# Side-chain swaps in a minibinder against cytochrome b pre-mRNA-processing protein 3

A tyrosine stands out on a helical face of the target, cytochrome b pre-mRNA-processing protein 3 from Hyphomicrobiales. Side chains from the first and second helices of a 69-residue minibinder gather around its ring.

Target sequence: MFQRLFARRRRNEAIAYSLYGTIVAQARQPAFYADFGVPDTLDGRFDMIVLHGFLLFYRLKTEDTDHRRIGQDVFDIFLKDMDRNLREMGVTDMGVPKKLKKMAEAFYGRVGAYDSALTAGDAAALRDALARNIFPDGDGDRAVPQLAAYVEAAARQAAEQPVDAILAGRIAFPELSSPEAT

Starting binder: MTKEQSIDKMAIFILGFVKYIQKYNPGNYDDKKIEKLVLKEFGDFMKKYNFSKAQQQEVIKKVIEKLKQ

Predicted starting complex, target first:
């Protein structure tokens, strides 16, 4: 019994790491920063991880509680990754919990705004949320419509993916095409 | 969004933080200690997002249930 519980925990952990790895790999695509104009800063990179984490949670939203457990596991890995990043930046052991709590709160608020906009089919609300969260300095006039279209396409693509694939550690996001690939 | 979906979403983010705290502050965490921790750290946050006291208790209950899984 203990050996099966340990093996199941390792399998679940591997699945969640695979999903999180795909989220981070997609969020780091250079096209978001070079072509979409997302600020190439720690905050912009954080926001893109949050955006792709949102897409996973949004896909799992209608699944039962057992299937939604994988979203929890991915969020747990996100917090662990943020903890590591804070410590690498020199944040002390006593300072990390407060900062990590603020990052979790920011994650929740961003996810909530994107969720409300997509659920309502409210394209203007989605653009406003992206502008506020990702382009706080107001430089998003050209970028936000392009990023909103990406988010809408990514949400549709994720909705079509079988939950069994996600539970096996596979989620797919739209490929970023170069605007001048030809 | 349903009331249950809203409670589940809040519980995910709070549970992640609770697990983090337990990892770095090991000890015996009974239900009352978890409730106290959640209200201390996220009570004002849940109020900000218009969770009633009853909804906050449902979030806490769900966090406790998930910790036992």
């Amino acid at each position: 019994m203990f050996q099966r519980l340990f093996a199941r925990r390792r399998r679940n952990e591997a699945i969640a790491y695979s999903l999180y790895g795909t989220i981070v790999a997609q969020a780091r695509q250079p096209a978001f920063y070079a072509d979409f104009g997302v600020p190439d800063t720690l905050d912009g990179r954080f926001d893109m991880i949050v955006l792709h984490g949102f897409l996973l949670f949004y896909r799992l939203k209608t699944e039962d509680t057992d299937h939604r457990r994988i979203g929890q596991d991915v969020f747990d890995i996100f917090l662990k990754d943020m903890d590591r990043n804070l410590r690498e930046m020199g944040v002390t052991d006593m300072g990390v919990p407060k900062k990590l709590k603020k990052m979790a709160e920011a994650f929740y608020g961003r996810v909530g705004a994107y969720d409300s906009a997509l659920t309502a089919g409210d394209a203007a609300a989605l653009r406003d949320a992206l502008a506020r969260n990702i382009f706080p300095d107001g430089d998003g006039d050209r970028a936000v419509p392009q990023l909103a279209a990406y988010v809408e396409a990514a949400a549709r693509q994720a909705a079509e993916q079988p939950v069994d694939a996600i539970l096996a550690g596979r989620i797919a996001f739209p490929e970023l095409s170069s605007p001048e690939a030809t | 969004m349903t009331k249950e979906q809203s409670i589940d979403k809040m519980a995910i983010f709070i549970l992640g933080f609770v697990k983090y705290i337990q990892k770095y502050n090991p000890g015996n965490y009974d239900d009352k200690k978890i409730e106290k921790l959640v209200l201390k750290e996220f009570g004002d946050f849940m109020k900000k997002y218009n969770f009633s006291k009853a909804q906050q208790q449902e979030v806490i209950k769900k966090v406790i249930e998930k910790l036992k899984q």

The tyrosine is the target's Tyr108. The binder's first helix also runs past target Gln72 and Phe75, while its second meets target Lys101 and Glu105. Every structure here is modelled, and every statement about binding is a prediction rather than a measurement. Each variant is built on, and compared with, the best design so far, called the template. Swaps always name binder residues.

1. Met10→Ile/Ile12→Val/Lys23→Arg/Glu41→Val ranks far lower than the starting template. In the template, binder Met10 lies against target Tyr108, Ile12 against target Gln72 and Phe75, and Glu41 forms a salt bridge with target Lys101; binder Lys23 has no steady partner. The variant cannot be placed reliably on the target, so its contacts are unknown. Lost charge pairing and poorer packing are possible causes.

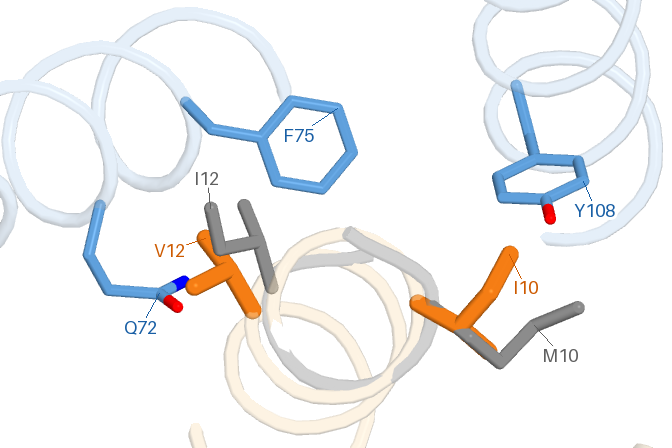
Ile12→Val and Met10→Ile laid onto the template's pose, with old side chains gray, new ones orange, and target Gln72, Phe75 and Tyr108 blue. These views use one predicted model apiece and draw its polar contacts as dashes; the text counts only contacts that most of the models share.

2. With Met10→Gln/Phe51→Ile, predicted affinity is about the same, and the template stays. Glutamine rests on target Tyr108 as methionine did, suggesting that a flexible polar chain can serve here. Binder Phe51, in a loop, only grazed that ring, so little seems lost when isoleucine makes no lasting contact.

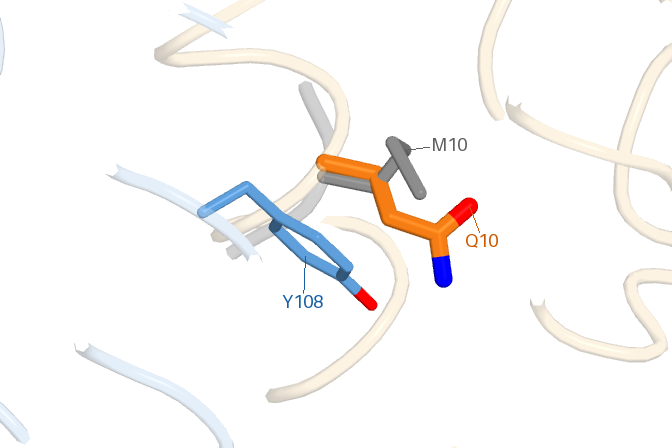
Met10→Gln beside target Tyr108.

3. Met10→Phe/Tyr49→Leu is predicted to weaken binding greatly. Both new side chains, on the first and second helices respectively, still touch target Tyr108, but binder Asp8 loses its salt bridge to target Arg68. Changing the shapes around the tyrosine may disturb how the binder sits, although other contacts appear and neither swap can be blamed alone.

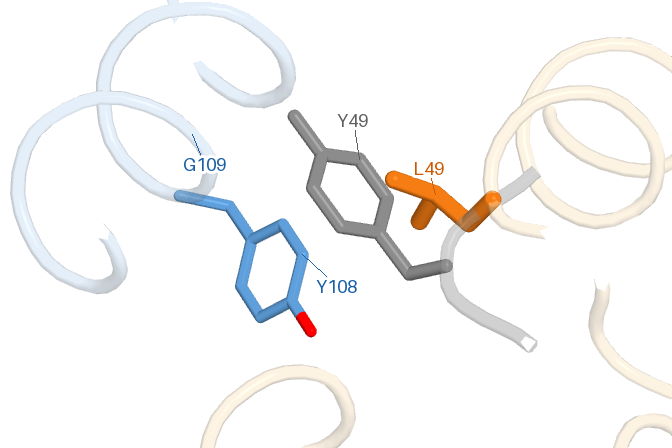
Tyr49→Leu near target Tyr108 and Gly109.

4. Ile12→Trp/Tyr49→Ala ranks lower. Tryptophan keeps isoleucine's contacts with target Gln72 and Phe75 and extends to target Phe57 and Phe107. Alanine, however, is too short to reach target Tyr108 as the binder's tyrosine did. Uncovering that ring may cost more than the added aromatic packing returns, or tryptophan may itself be too bulky.

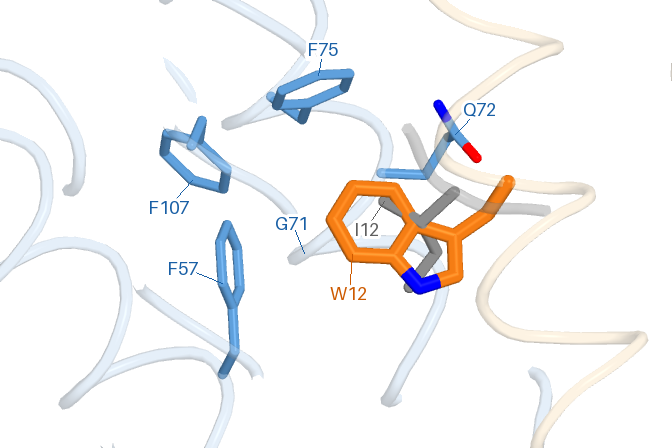
Ile12→Trp among target Phe57, Gln72, Phe75 and Phe107.

5. Predicted affinity is far lower for Gly16→His/Tyr24→Phe/Glu41→Asn/Tyr49→Met. Binder Gly16 lets the first helix skim the target, whereas histidine hydrogen-bonds to target Asp76 and presses on target Leu79 and Lys80. Phenylalanine meets target Met94, methionine stays on target Tyr108, and asparagine gives up the salt bridge to target Lys101. The whole binder shifts and loses its pairing with target Arg68, perhaps because the original pose has little room for a side chain at position 16.

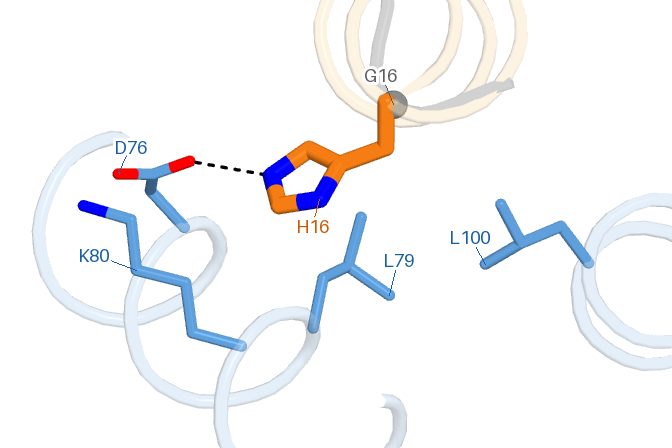
Gly16→His, with the old binder laid onto the new pose, near target Asp76, Leu79, Lys80 and Leu100.

6. Ile12→Leu/Lys66→Asn ranks higher and becomes the template. Like isoleucine, leucine sits against target Gln72 and Phe75, with a backbone hydrogen bond to the glutamine. Position 66, on the binder's third helix, has no steady partner before or after. Binder Tyr20 gains a hydrogen bond to target Arg87, but contacts at the swapped positions do not explain the improvement.

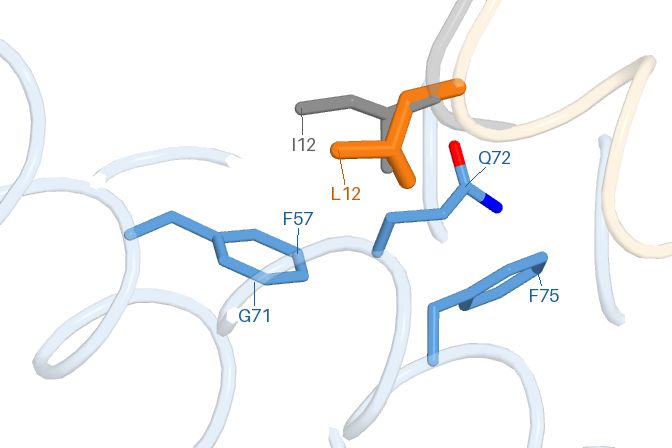
Ile12→Leu among target Phe57, Gly71, Gln72 and Phe75.

7. Ser6→Gln/Leu15→Thr is predicted to strengthen binding, and both first-helix swaps are carried forward. Glutamine brushes target Tyr108, where serine had no regular contact. Threonine takes leucine's place against target Gln72, and a small polar group may suit that polar neighbour. Elsewhere, binder Met1 reaches target Asp115, and binder Lys9 replaces Phe13 against target Val111. Either swap could be responsible.

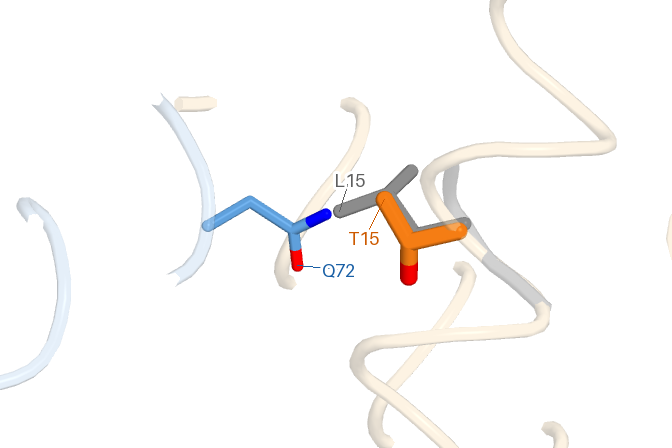
Leu15→Thr beside target Gln72.

8. Leu12→Ile/Tyr20→Ile ranks level with the template, which is retained. Position 12 keeps the same partners. At position 20, tyrosine's hydrogen bonds to target Asp83 and Arg87 give way to nonpolar contact with target Leu79 and Leu100. Binder Lys23 now pairs with target Asp83 but also approaches the positive charge of target Arg87, so gains and losses plausibly cancel.

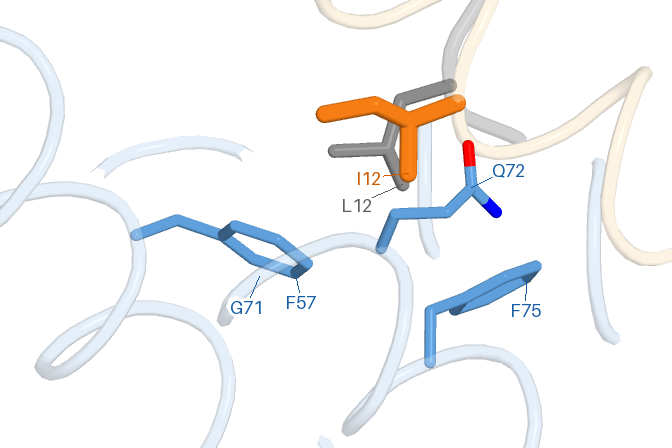
Leu12→Ile with target Phe57, Gly71, Gln72 and Phe75.

9. For Thr15→Gln/Tyr24→Glu/Phe45→Val/Gln69→Lys, predicted affinity is much lower. The new glutamine hydrogen-bonds to target Gln72, and the glutamate pairs with target Arg87. However, valine on the second helix loses phenylalanine's contact with target Tyr108, and the terminal lysine trades a hydrogen bond to target Arg69 for a place near the like charge of target Arg9. Lost ring packing and repulsion may outweigh the polar gains.

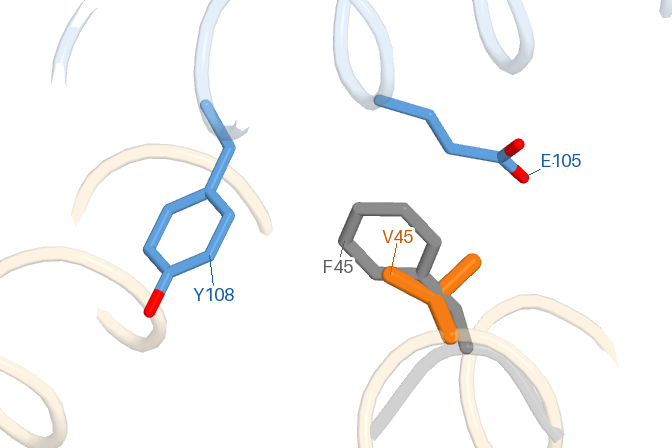
Phe45→Val near target Glu105 and Tyr108.

10. Lys9→Leu/Phe13→Val/Tyr20→Ile/Asn66→Lys ranks higher and is the new template. Leucine covers target Tyr108 and Val111 as lysine did, without bringing a charge. Valine retains target Phe75 and Tyr108 while releasing Phe57 and Phe107. Isoleucine again exchanges hydrogen bonds for contact with target Leu79 and Leu100, and the restored lysine hydrogen-bonds to target Gln72. Aliphatic side chains appear to suit this largely nonpolar strip, though the credit belongs to the set.

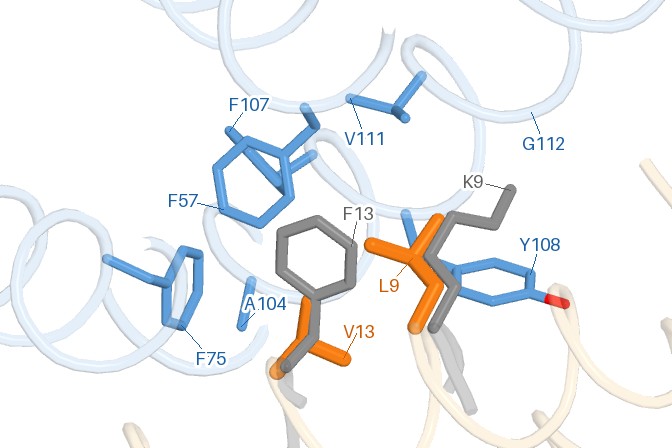
Phe13→Val and Lys9→Leu among target Phe57, Phe75, Phe107, Tyr108 and Val111.

11. Leu12→Ile/Phe17→Ala/Val38→Ile/Gln55→Asp leaves predicted affinity essentially unchanged and is not adopted. Position 12 holds its contacts, and binder positions 38 and 55 remain off the interface. Alanine gives up phenylalanine's packing against target Pro97, Leu100 and Lys101. New contacts, from binder Val13 to target Ala104 and from binder Tyr24 to target Pro97, may compensate.

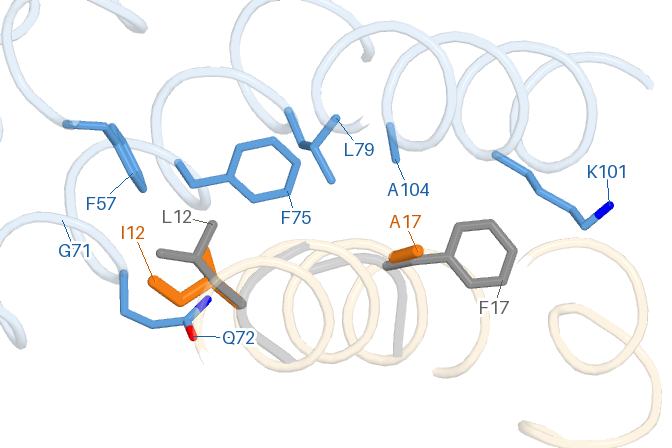
Leu12→Ile and Phe17→Ala with target Phe57, Gln72, Phe75, Leu79, Lys101 and Ala104.

12. Leu9→Phe/Val13→Arg/Phe17→Leu/Phe45→Leu is predicted to weaken binding sharply. The new phenylalanine adds contact with target Phe107, and leucine at 17 still meets target Leu100 and Lys101. Arginine loses valine's contact with target Phe75 and lies along target Ala104, Glu105 and Tyr108 without a salt bridge, while leucine at 45 no longer reaches the tyrosine. An unpaired charge in the interface and a less covered ring are both plausible costs.

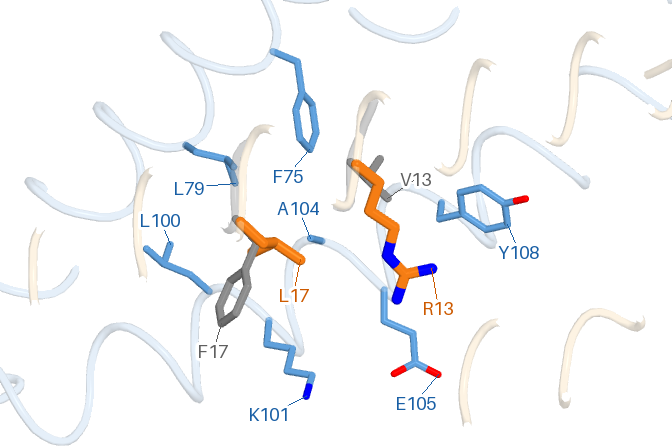
Val13→Arg and Phe17→Leu near target Phe75, Leu100, Lys101, Ala104, Glu105 and Tyr108.

13. Met1→Tyr/Asp8→Leu/Leu12→Lys/Phe45→Arg ranks lower. The binder's first residue loses its backbone hydrogen bond to target Asp115, and leucine cannot replace aspartate's salt bridge to target Arg68. Lysine keeps the contacts of position 12 but brings a charge toward target Phe57 and Phe75. Arginine pairs with target Glu105 while letting go of target Tyr108, and that new bridge apparently does not repay the combined losses.

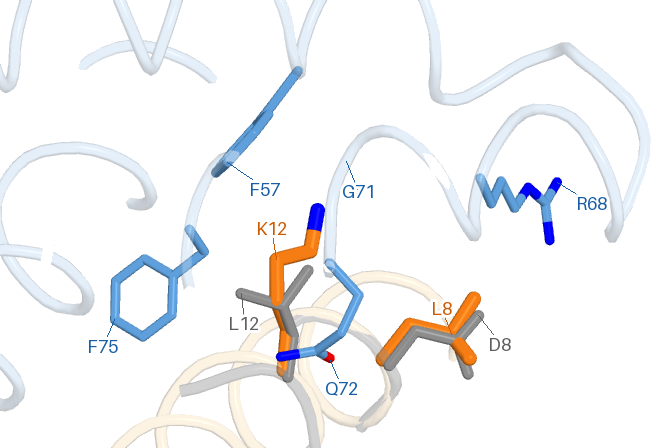
Leu12→Lys and Asp8→Leu near target Phe57, Arg68, Gln72 and Phe75.

14. Predicted affinity holds steady with Asp8→His/Leu12→Met, so the template stands. Histidine leans on target Arg68 in place of the salt bridge. Methionine keeps leucine's partners and also reaches target Gly71 and Phe107. The wider packing may offset the lost charge pair, or both changes may matter little.

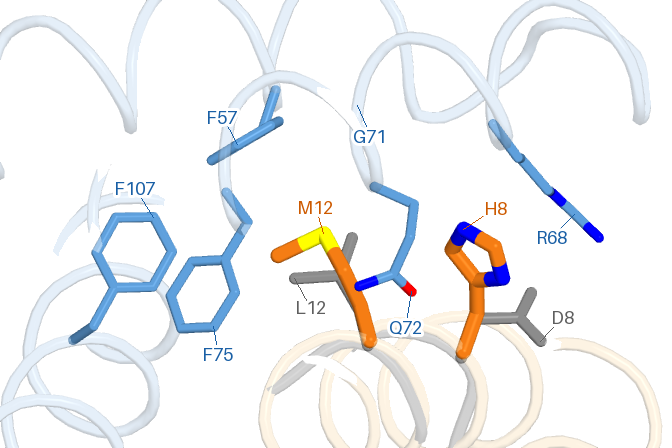
Leu12→Met and Asp8→His among target Phe57, Arg68, Gly71, Gln72, Phe75 and Phe107.

15. Gln6→Glu/Leu12→Ile ranks about the same and is not carried forward. Glutamate, like glutamine, only skims target Tyr108, and isoleucine preserves the contacts with target Phe57, Gln72 and Phe75. This patch seems to make little distinction between leucine and its isomer, a reason not to credit leucine alone for variant 6.

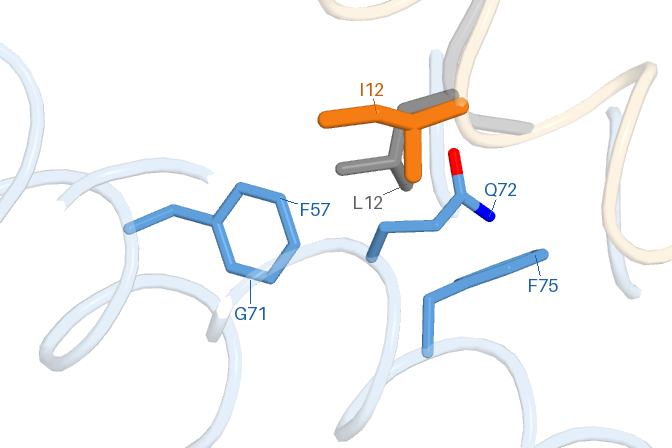
Leu12→Ile beside target Phe57, Gly71, Gln72 and Phe75.

16. Glu41→Tyr/Gln69→Gly is predicted to leave binding much as it is, and the template remains. Tyrosine lies against target Pro97 and Lys101, replacing glutamate's salt bridge and backbone hydrogen bond to that lysine. Glycine removes only faint contacts with target Arg9 and Arg69. Binder Asp8 also loses its bridge to target Arg68, which suggests that packing can stand in for some charge pairs.

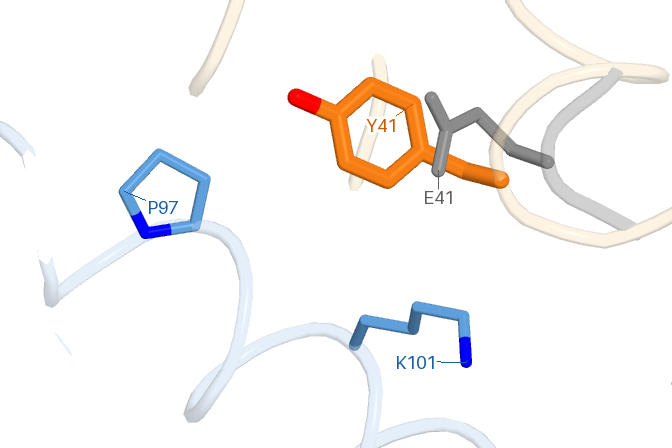
Glu41→Tyr beside target Pro97 and Lys101.

The best design overall is variant 10, which ranks far higher than the start and has a confidently modelled interface. Its net swaps are Ser6→Gln/Lys9→Leu/Ile12→Leu/Phe13→Val/Leu15→Thr/Tyr20→Ile, all on the first helix.

Final binder: MTKEQQIDLMALVITGFVKIIQKYNPGNYDDKKIEKLVLKEFGDFMKKYNFSKAQQQEVIKKVIEKLKQ

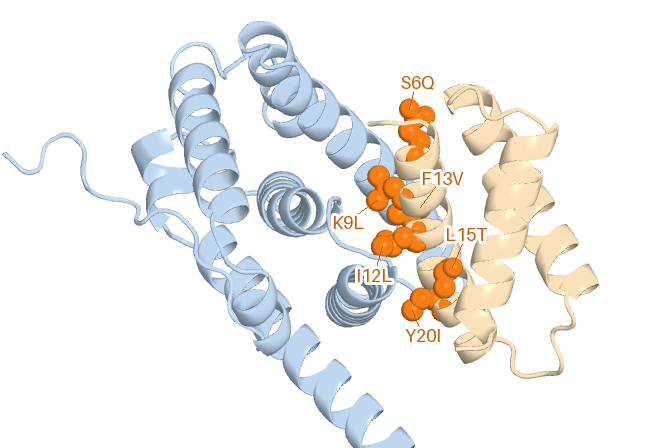
The final complex, with the target pale blue, the binder pale orange, and side chains that differ from the start as orange spheres.

For this target, the predictions favor a first helix with a compact aliphatic face: binder Leu9 against target Tyr108 and Val111, binder Leu12 and Val13 around target Phe75, and binder Ile20 against target Leu79 and Leu100. Position 12 also accepts isoleucine or methionine. Small residues, threonine at 15 and glycine at 16, complete that face in the best design.

They also favor keeping target Tyr108 enclosed, with a flexible chain at binder position 10 and aromatic rings at 45 and 49. Every variant that replaces either ring ranks lower, though always alongside other swaps. Around this core, binder Asp8, Lys19, Lys23 and Glu41 pair with target Arg68, Asp76, Asp83 and Lys101 respectively; the pairs at 8 and 41 appear replaceable by packing. Judging from combined swaps, the things to avoid are charges at binder positions 12 and 13, bulk at 16, and exchanging cover of the target's tyrosine for polar contacts.